# Nanobody mutations at a helical site on a beta-helix domain protein

An isoleucine on a target helix, flanked by an arginine and a phenylalanine, lay against several parts of the starting nanobody (VHH) at once. The target was a MannoseP isomerase/GMP-like beta-helix domain-containing protein from an Atribacteria bacterium, possibly a single domain of it. All structures and binding outcomes were estimated by computation, and none was measured.

Target: MEKVSNRLVVKGDFSWDDIGSWTSMERIFPQDKDGNVVQGGHEGVDTKKCVIVNDEGLIVTIGLSDLVIVSSGDIKLIYPKKREGDLKKIIKSIANNEKYKKYL

Starting nanobody: QVQLVESGGGLVQAGGSLRLSCAASGSGVRINIMGWYRQAPGKQRDFLAVIRKSGKTHYADSVKGRFTISRDNAKNTAYLQMNSLKVEDTAVYYCAAVAADPDNQLYWGQGTQVTVSS

This is the structural model for those sequences.
Amino acid sequence: MEKVSNRLVVKGDFSWDDIGSWTSMERIFPQDKDGNVVQGGHEGVDTKKCVIVNDEGLIVTIGLSDLVIVSSGDIKLIYPKKREGDLKKIIKSIANNEKYKKYL
Amino acid sequence: QVQLVESGGGLVQAGGSLRLSCAASGSGVRINIMGWYRQAPGKQRDFLAVIRKSGKTHYADSVKGRFTISRDNAKNTAYLQMNSLKVEDTAVYYCAAVAADPDNQLYWGQGTQVTVSS
Repeated sequence: MEKVSNRLVVKGDFSWDDIGSWTSMERIFPQDKDGNVVQGGHEGVDTKKCVIVNDEGLIVTIGLSDLVIVSSGDIKLIYPKKREGDLKKIIKSIANNEKYKKYL
Repeated sequence: QVQLVESGGGLVQAGGSLRLSCAASGSGVRINIMGWYRQAPGKQRDFLAVIRKSGKTHYADSVKGRFTISRDNAKNTAYLQMNSLKVEDTAVYYCAAVAADPDNQLYWGQGTQVTVSS
């Protein structure tokens, strides 16, 4: 049986397993002429040195730099690259918030 | 330190398939992202595919639909399944990994030769 199983594309699920690895994309993935790493739909004006991961739809940026921007499922995560170490703090904050802990 | 060891390269006929493996080793190693590149003689090193710890993937347009990257996080191993190989796929294939410790350090394997004959 030679049916090739393509990888299952799971719509919009954000994975906290990728925490700490978003700037890793810059080290391994090709950058465009403005230094951006882009996966998924994006249009930008004056957008430089960003990591943009968009699982669905379009992200538009104007005049932004040095950010990680991730849109996956119901989660939008935006932070300066240099603050990636602070992501543990926000996970702890979300875990302690009855309203939002469902997003973990 | 992280060491990357590729395997699975060799000679294959056009239209054939080959599976590359890359094992990352080192005490206490945490690997954020793994990927594959290739370099043909006289050319720049070309991006092929990456796979994140979550299993999410991205591919260069030139190999979409023919190549599939996967990983086994328990073994710190990435695989590249290459189907419908063309003579133009002849190159040295390099594994790459970005480790969490120290912060986002990039490592490369020594490469494995893939030769596709017509």

Numbering runs sequentially along each chain, not by an antibody scheme. All mutations were in the binder, and each design was made from the running best and compared with it.

Initially, binder I33, Y37, V50, A96 and V98 surrounded target I28, and framework F47 rested on target F29 and P30. CDR2 reached target D18, W22, Q39 and D55, while CDR3 met target T23, S24 and R27.

## CDR2 and the CDR3 edge

Design 1 combined G35F, S54T, H58L and N104Y and was strongly disfavored by the calculation. No reliable complex was predicted. Binder G35 had lain close to target I28, where a ring might not fit, and the other three residues had all made hydrogen bonds, so the cause could not be isolated.

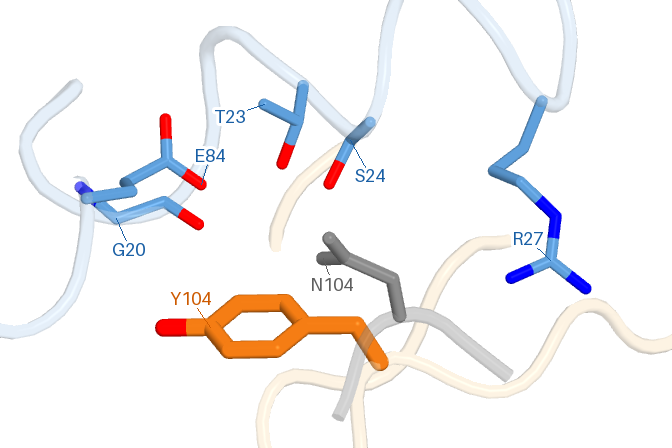
N104Y laid onto the earlier pose near target T23, S24 and R27, with the old side chain gray, the new one orange and target residues blue. In every panel, a dashed line is a polar contact in that particular model; only those that persist from model to model count as bonds in the text.

Design 2, with S54N and Y59D, underperformed in silico. Binder S54 had hydrogen-bonded to target D18, whereas asparagine only grazed target S15 and D18. Binder R52 also lost its packing against target D18, W22 and M25. Position 59 made no steady contact either way, so the longer side chain at 54 may have unsettled the CDR2 tip.

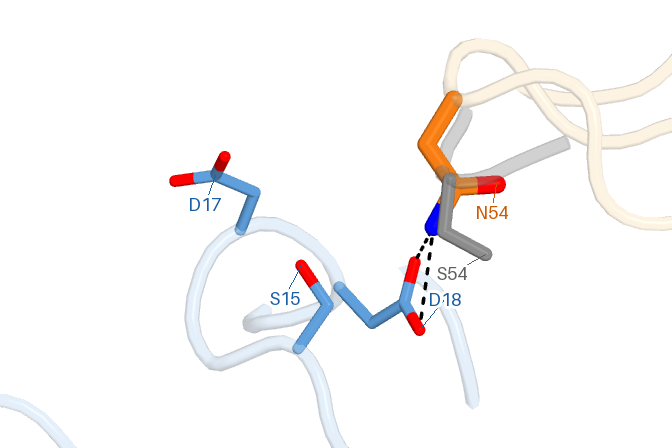
S54N beside target S15, D17 and D18.

With G35M, A96M and N104S in design 3, predicted binding was greatly reduced, and no dependable pose emerged. The two methionines replaced very small residues beside target I28 and may have crowded it. Serine also shortened the side chain that had hydrogen-bonded to target T23 and S24.

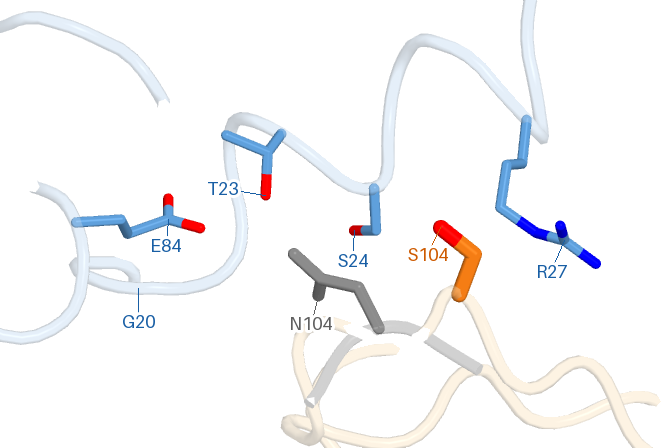
N104S near target T23, S24 and R27.

Design 4 carried S54M, H58F and N104D and outperformed the starting sequence in silico. Binder F58 gave up the histidine's hydrogen bond to target Q39 but added target M25 and V53 to its contacts with F29 and Q39, as would suit a nonpolar ring in a largely hydrophobic patch. Binder M54 lay along target S15, D17 and D18, keeping the backbone hydrogen bond to D18. Binder D104 still bonded to target S24 and R27, and its charge may have complemented that arginine. All three mutations entered the running best, their separate contributions unknown.

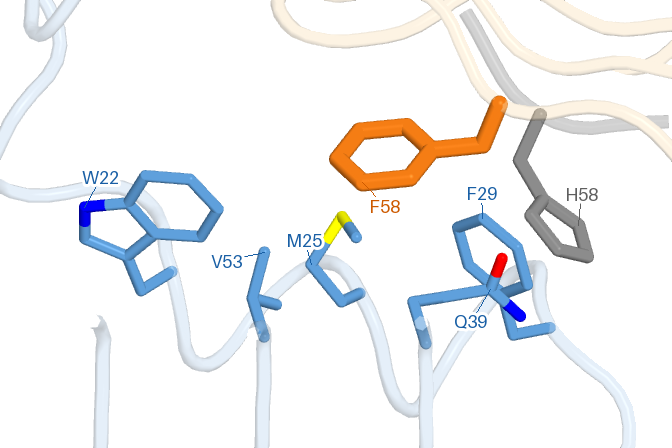
H58F among target W22, M25, F29, Q39 and V53.

## The surface near target W22 and its neighboring loops

R52F and V98T, in design 5, left predicted binding essentially unchanged. Binder R52 had formed a salt bridge with target D18 and hydrogen bonds to D18 and S21. Phenylalanine instead lay against both, and kept contact with target W22 and M25. Binder T98 stayed on target I28 but exchanged R27 for S24. The arginine's charge therefore appeared dispensable, although neither mutation was retained.

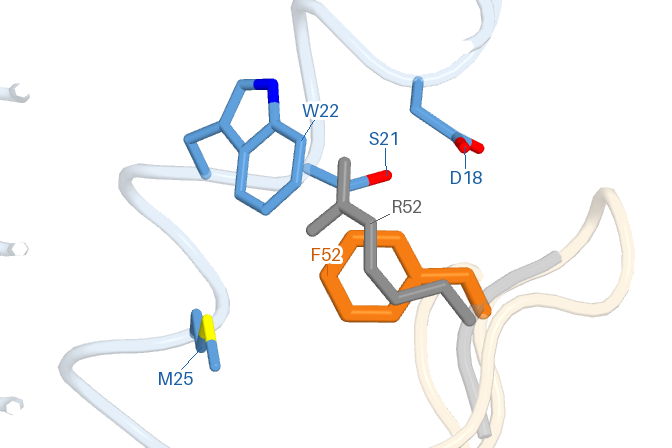
R52F against target D18, S21, W22 and M25.

Design 6 introduced R52P, M54L, F58L and D104Y, and the calculation disfavored it heavily. The binder shifted. Its P52 touched target F29 in place of D18, S21, W22 and M25, L54 moved to target D13, and L58 lost target M25, Q39 and V53. Binder Y104 lay on target G20, S21 and S24 but lacked the hydrogen bond to S24. CDR2 seemed to have slipped from its seat.

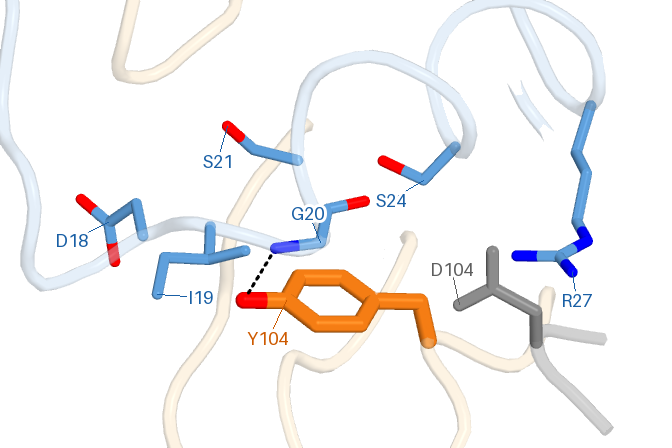
D104Y near target G20, S21, S24 and R27.

Design 7 (G35K, Y59W and L106V) underperformed by a wide margin in silico and could not be placed reliably. Lysine put length and charge beside hydrophobic target I28, and valine shortened a side chain that had rested on it. Binder Y59 had no steady target contact to lose.

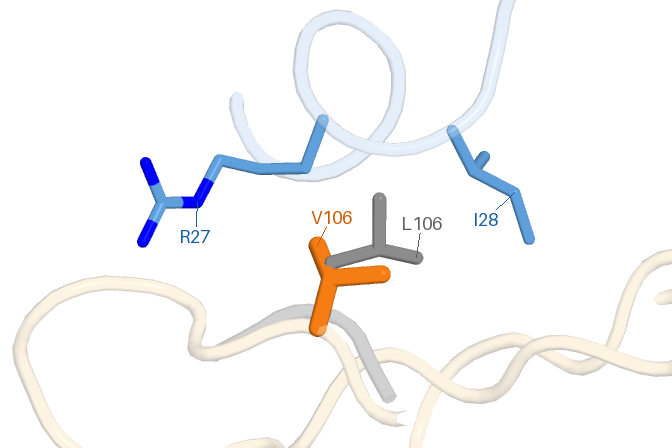
L106V superimposed on the earlier pose, beside target R27 and I28.

For design 8, bearing M54K, D103N and L106I, predicted binding fell sharply. Lysine might have been expected to suit target D17 and D18, and the other mutations were conservative changes to residues contacting target R27 and I28. The binder nevertheless had no convincing placement, and the earlier contacts did not explain why.

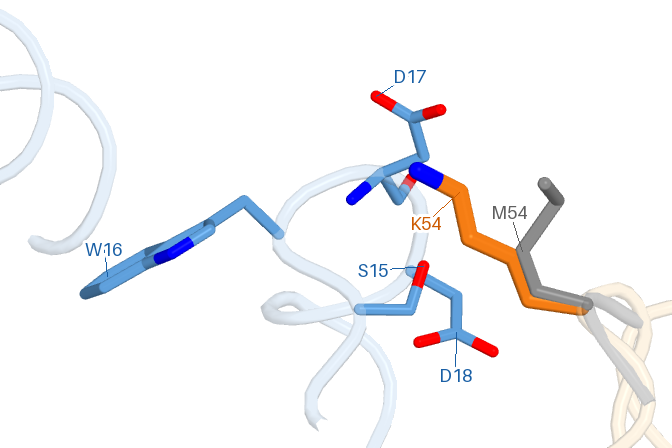
M54K superimposed on the earlier pose, near target S15, W16, D17 and D18.

Design 9 paired R52G with K53I and was markedly disfavored by the calculation. Glycine only brushed target D18 and I19, giving up the arginine's polar bonds and its cover of target W22 and M25. Binder I53 made a backbone hydrogen bond with target D18, but binder K56 lost contact with target W22. Leaving the tryptophan uncovered was plausibly costly.

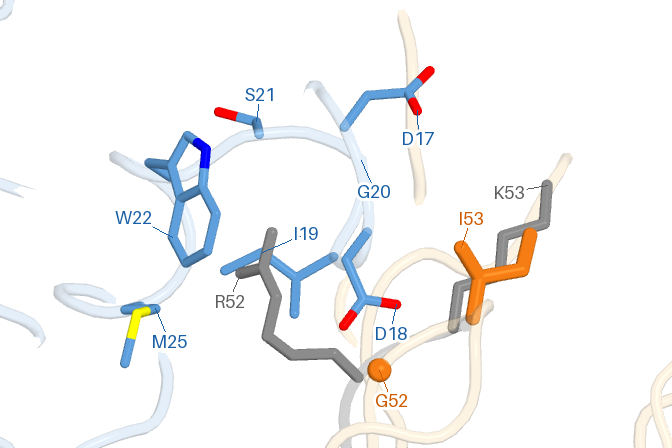
R52G and K53I near target D18, I19, S21, W22 and M25.

R52M, F58V and D104Y made up design 10, whose predicted binding was much reduced. In a shifted pose, binder M52 still met target S21 and W22, but the smaller V58 no longer reached target M25 or V53. Binder Y104 lacked the hydrogen bond to target S24, and the salt bridge from binder K56 to target D55 was lost. Position 52 was thus only one of several possible causes.

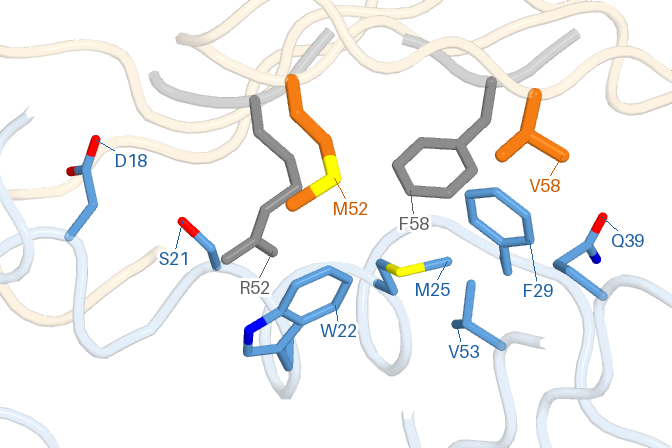
R52M and F58V with target D18, S21, W22, M25, F29 and Q39.

Design 11, with N32L and R52L, was favored by the calculation and became the running best. Binder L52 rested against target D18 and W22 without the arginine's salt bridge or hydrogen bonds. Binder L32 only skimmed target G20, S21 and S24, while binder I33 gained contact with S21. Leucine may have covered the tryptophan without the cost of partly burying a charge, but the two mutations were not tested separately.

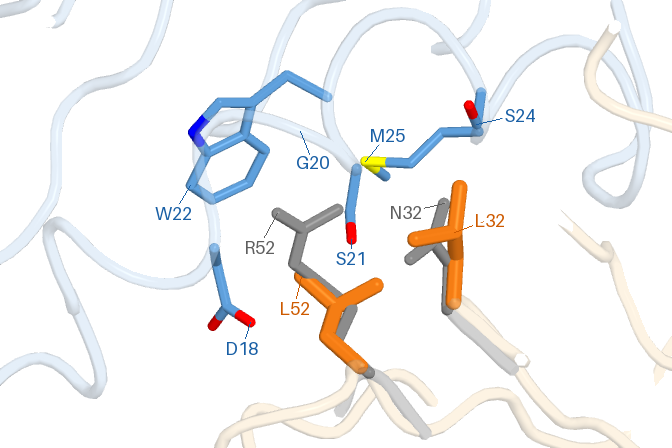
R52L and N32L near target D18, G20, S21, W22 and S24.

## The CDR2 tip and target D55

In design 12, V29I, M54S, K56R and T57A together improved predicted binding, and all were carried into the running best. Binder R56 kept the lysine's contact with target W22 and salt bridge with D55, and added a hydrogen bond to target S72, consistent with arginine's broader array of donors. The restored S54 traded methionine's packing for a side-chain hydrogen bond to target D18. Binder V50 also gained target M25. Positions 29 and 57 made no steady contact, so their role was unclear.

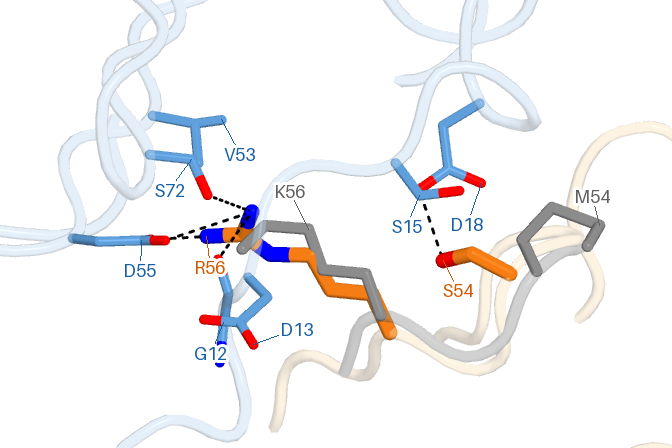
K56R and M54S with target D18, D55 and S72.

## The hydrophobic face around target M25, I28 and F29

Design 13 contained I33G, G35L and S54L and underperformed severely in silico, yielding no trustworthy pose. Glycine removed the side chain that had spanned target S24, M25 and I28. The leucines added bulk beside target I28 and removed the hydroxyl bonded to target D18. Any of these could have contributed.

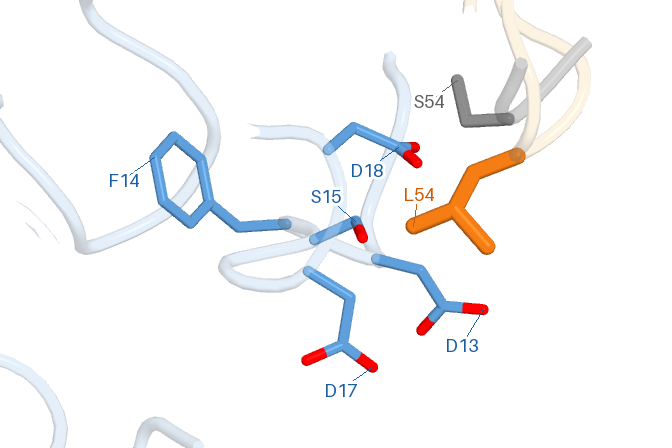
S54L near target S15, D17 and D18.

With R30D, L52W, F58H and D104Y, design 14 was strongly disfavored by the calculation, and its placement was uncertain. Tryptophan may have been too large beside target W22, histidine returned polarity to the patch at target M25 and F29, and tyrosine removed the charge near target R27. Binder R30 had made no steady contact.

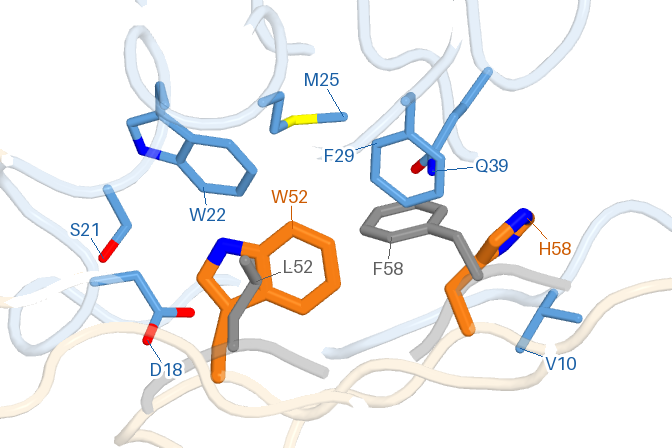
L52W and F58H near target D18, W22, M25, F29 and Q39.

Predicted binding for design 15 (I33K, V50H, F58Y and A96Y) was greatly reduced, with no credible complex. Binder I33, V50 and A96 had all touched target I28, and F58 had covered neighboring target M25 and F29. Charged, polar or larger replacements probably fitted this close nonpolar surface poorly.

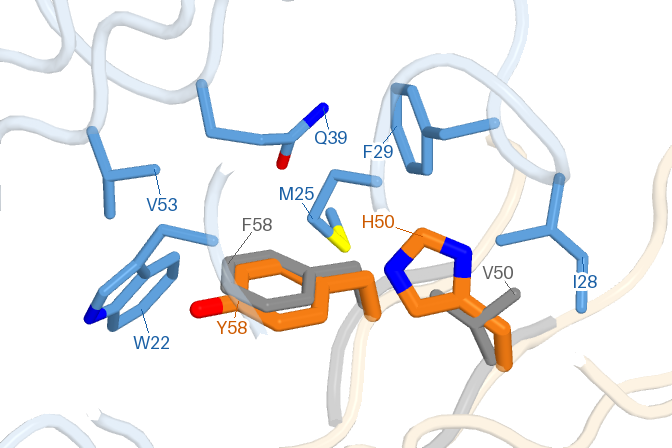
F58Y and V50H laid onto the earlier pose, near target M25, I28, F29 and Q39.

Design 16 brought together I33L, G35N, S54W and D104E and fell far below the running best in silico. No reliable pose was obtained. Leucine and glutamate kept the chemistry of the residues facing target M25 and R27 but changed their shape. Asparagine beside target I28 and tryptophan at target D18 added considerable bulk and were perhaps the likelier causes.

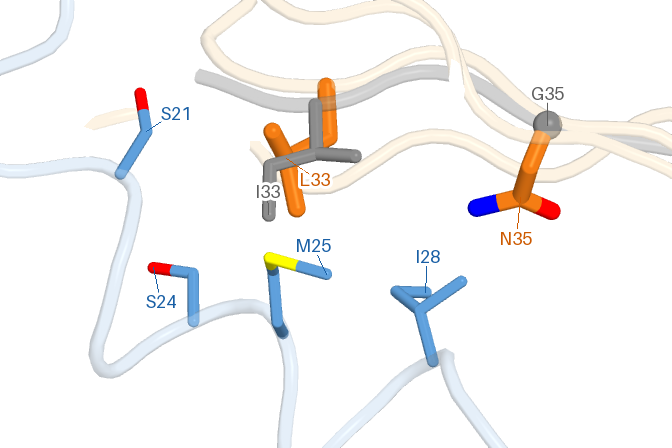
I33L and G35N beside target S21, S24, M25 and I28.

F58Y and V98A, in design 17, sharply reduced predicted binding. Binder Y58 touched the same target residues as phenylalanine had. Binder A98, however, no longer reached target R27 or I28, and the hydrogen bonds from binder D103 to target R27 and from D104 to target S24 disappeared. This suggested that V98 helped seat CDR3, though a penalty from the tyrosine hydroxyl could not be excluded.

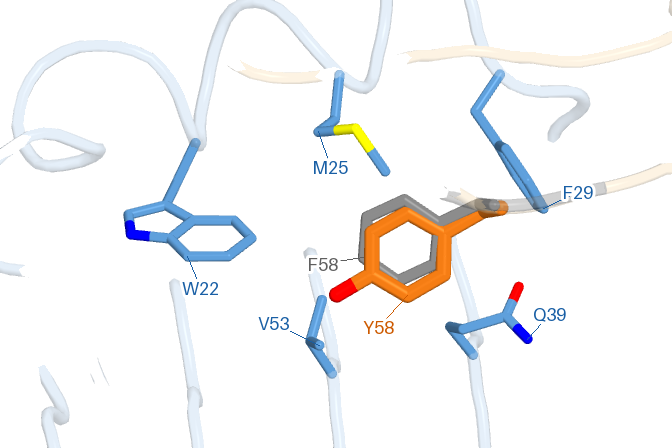
F58Y among target W22, M25, F29, Q39 and V53.

Design 18, with L32Q, M34L, V50L and A97F, was disfavored by the calculation. Binder Q32 gained hydrogen bonds to target G20 and S21, L34 still only grazed target I28, and F97 made no steady contact. Binder L50 kept target F29 but lost M25 and I28. Binder A96 and L106 also left I28, although Y37 gained packing there. A looser fit around the isoleucine apparently outweighed the new bonds.

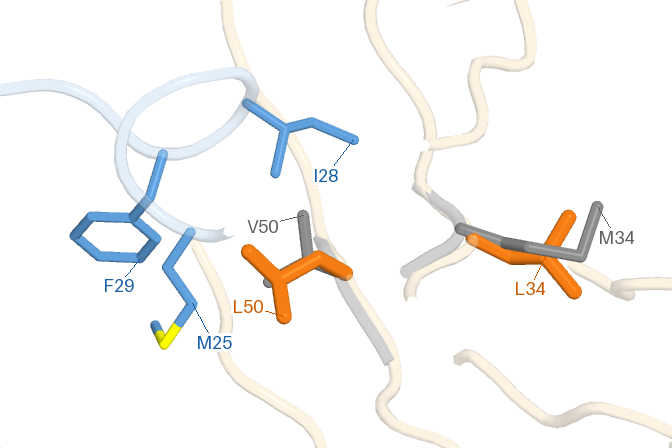
V50L and M34L near target M25, I28 and F29.

## The interface as a whole

Design 12 was the best overall. Its modelled interface was confident, and its predicted binding was greatly improved over the start. It carried V29I, N32L, R52L, K56R, T57A, H58F and N104D, with position 54 back at serine.

Final nanobody: QVQLVESGGGLVQAGGSLRLSCAASGSGIRILIMGWYRQAPGKQRDFLAVILKSGRAFYADSVKGRFTISRDNAKNTAYLQMNSLKVEDTAVYYCAAVAADPDDQLYWGQGTQVTVSS

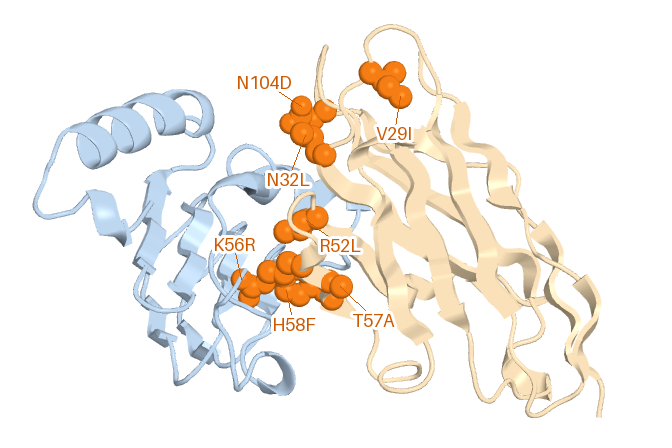
The final complex, with the target pale blue, the binder pale orange and side chains that differ from the start as orange spheres.

The predictions favored a close nonpolar fit around target M25, I28 and F29, supplied by binder I33, F47, V50, A96, V98 and L106, with Y37 bonded to the backbone of target I28. Phenylalanine was preferred at binder position 58, reaching target V53. Leucine suited position 52 against target W22, where a salt bridge to target D18 appeared unnecessary.

At the rim, the calculation favored polar partners: binder S54 for target D18 (methionine was also accommodated), R56 for target D55 and S72, and D104 for target S24 and R27, supported by the backbone bond from binder D103.

Every design that replaced binder G35, enlarged A96, placed tyrosine at 104 or put an aliphatic residue at 58 was disfavored, as were those that cut I33 or R52 to glycine or V98 to alanine. Because these mutations always came with others, the predictions argue for avoiding them without establishing the cost of any one.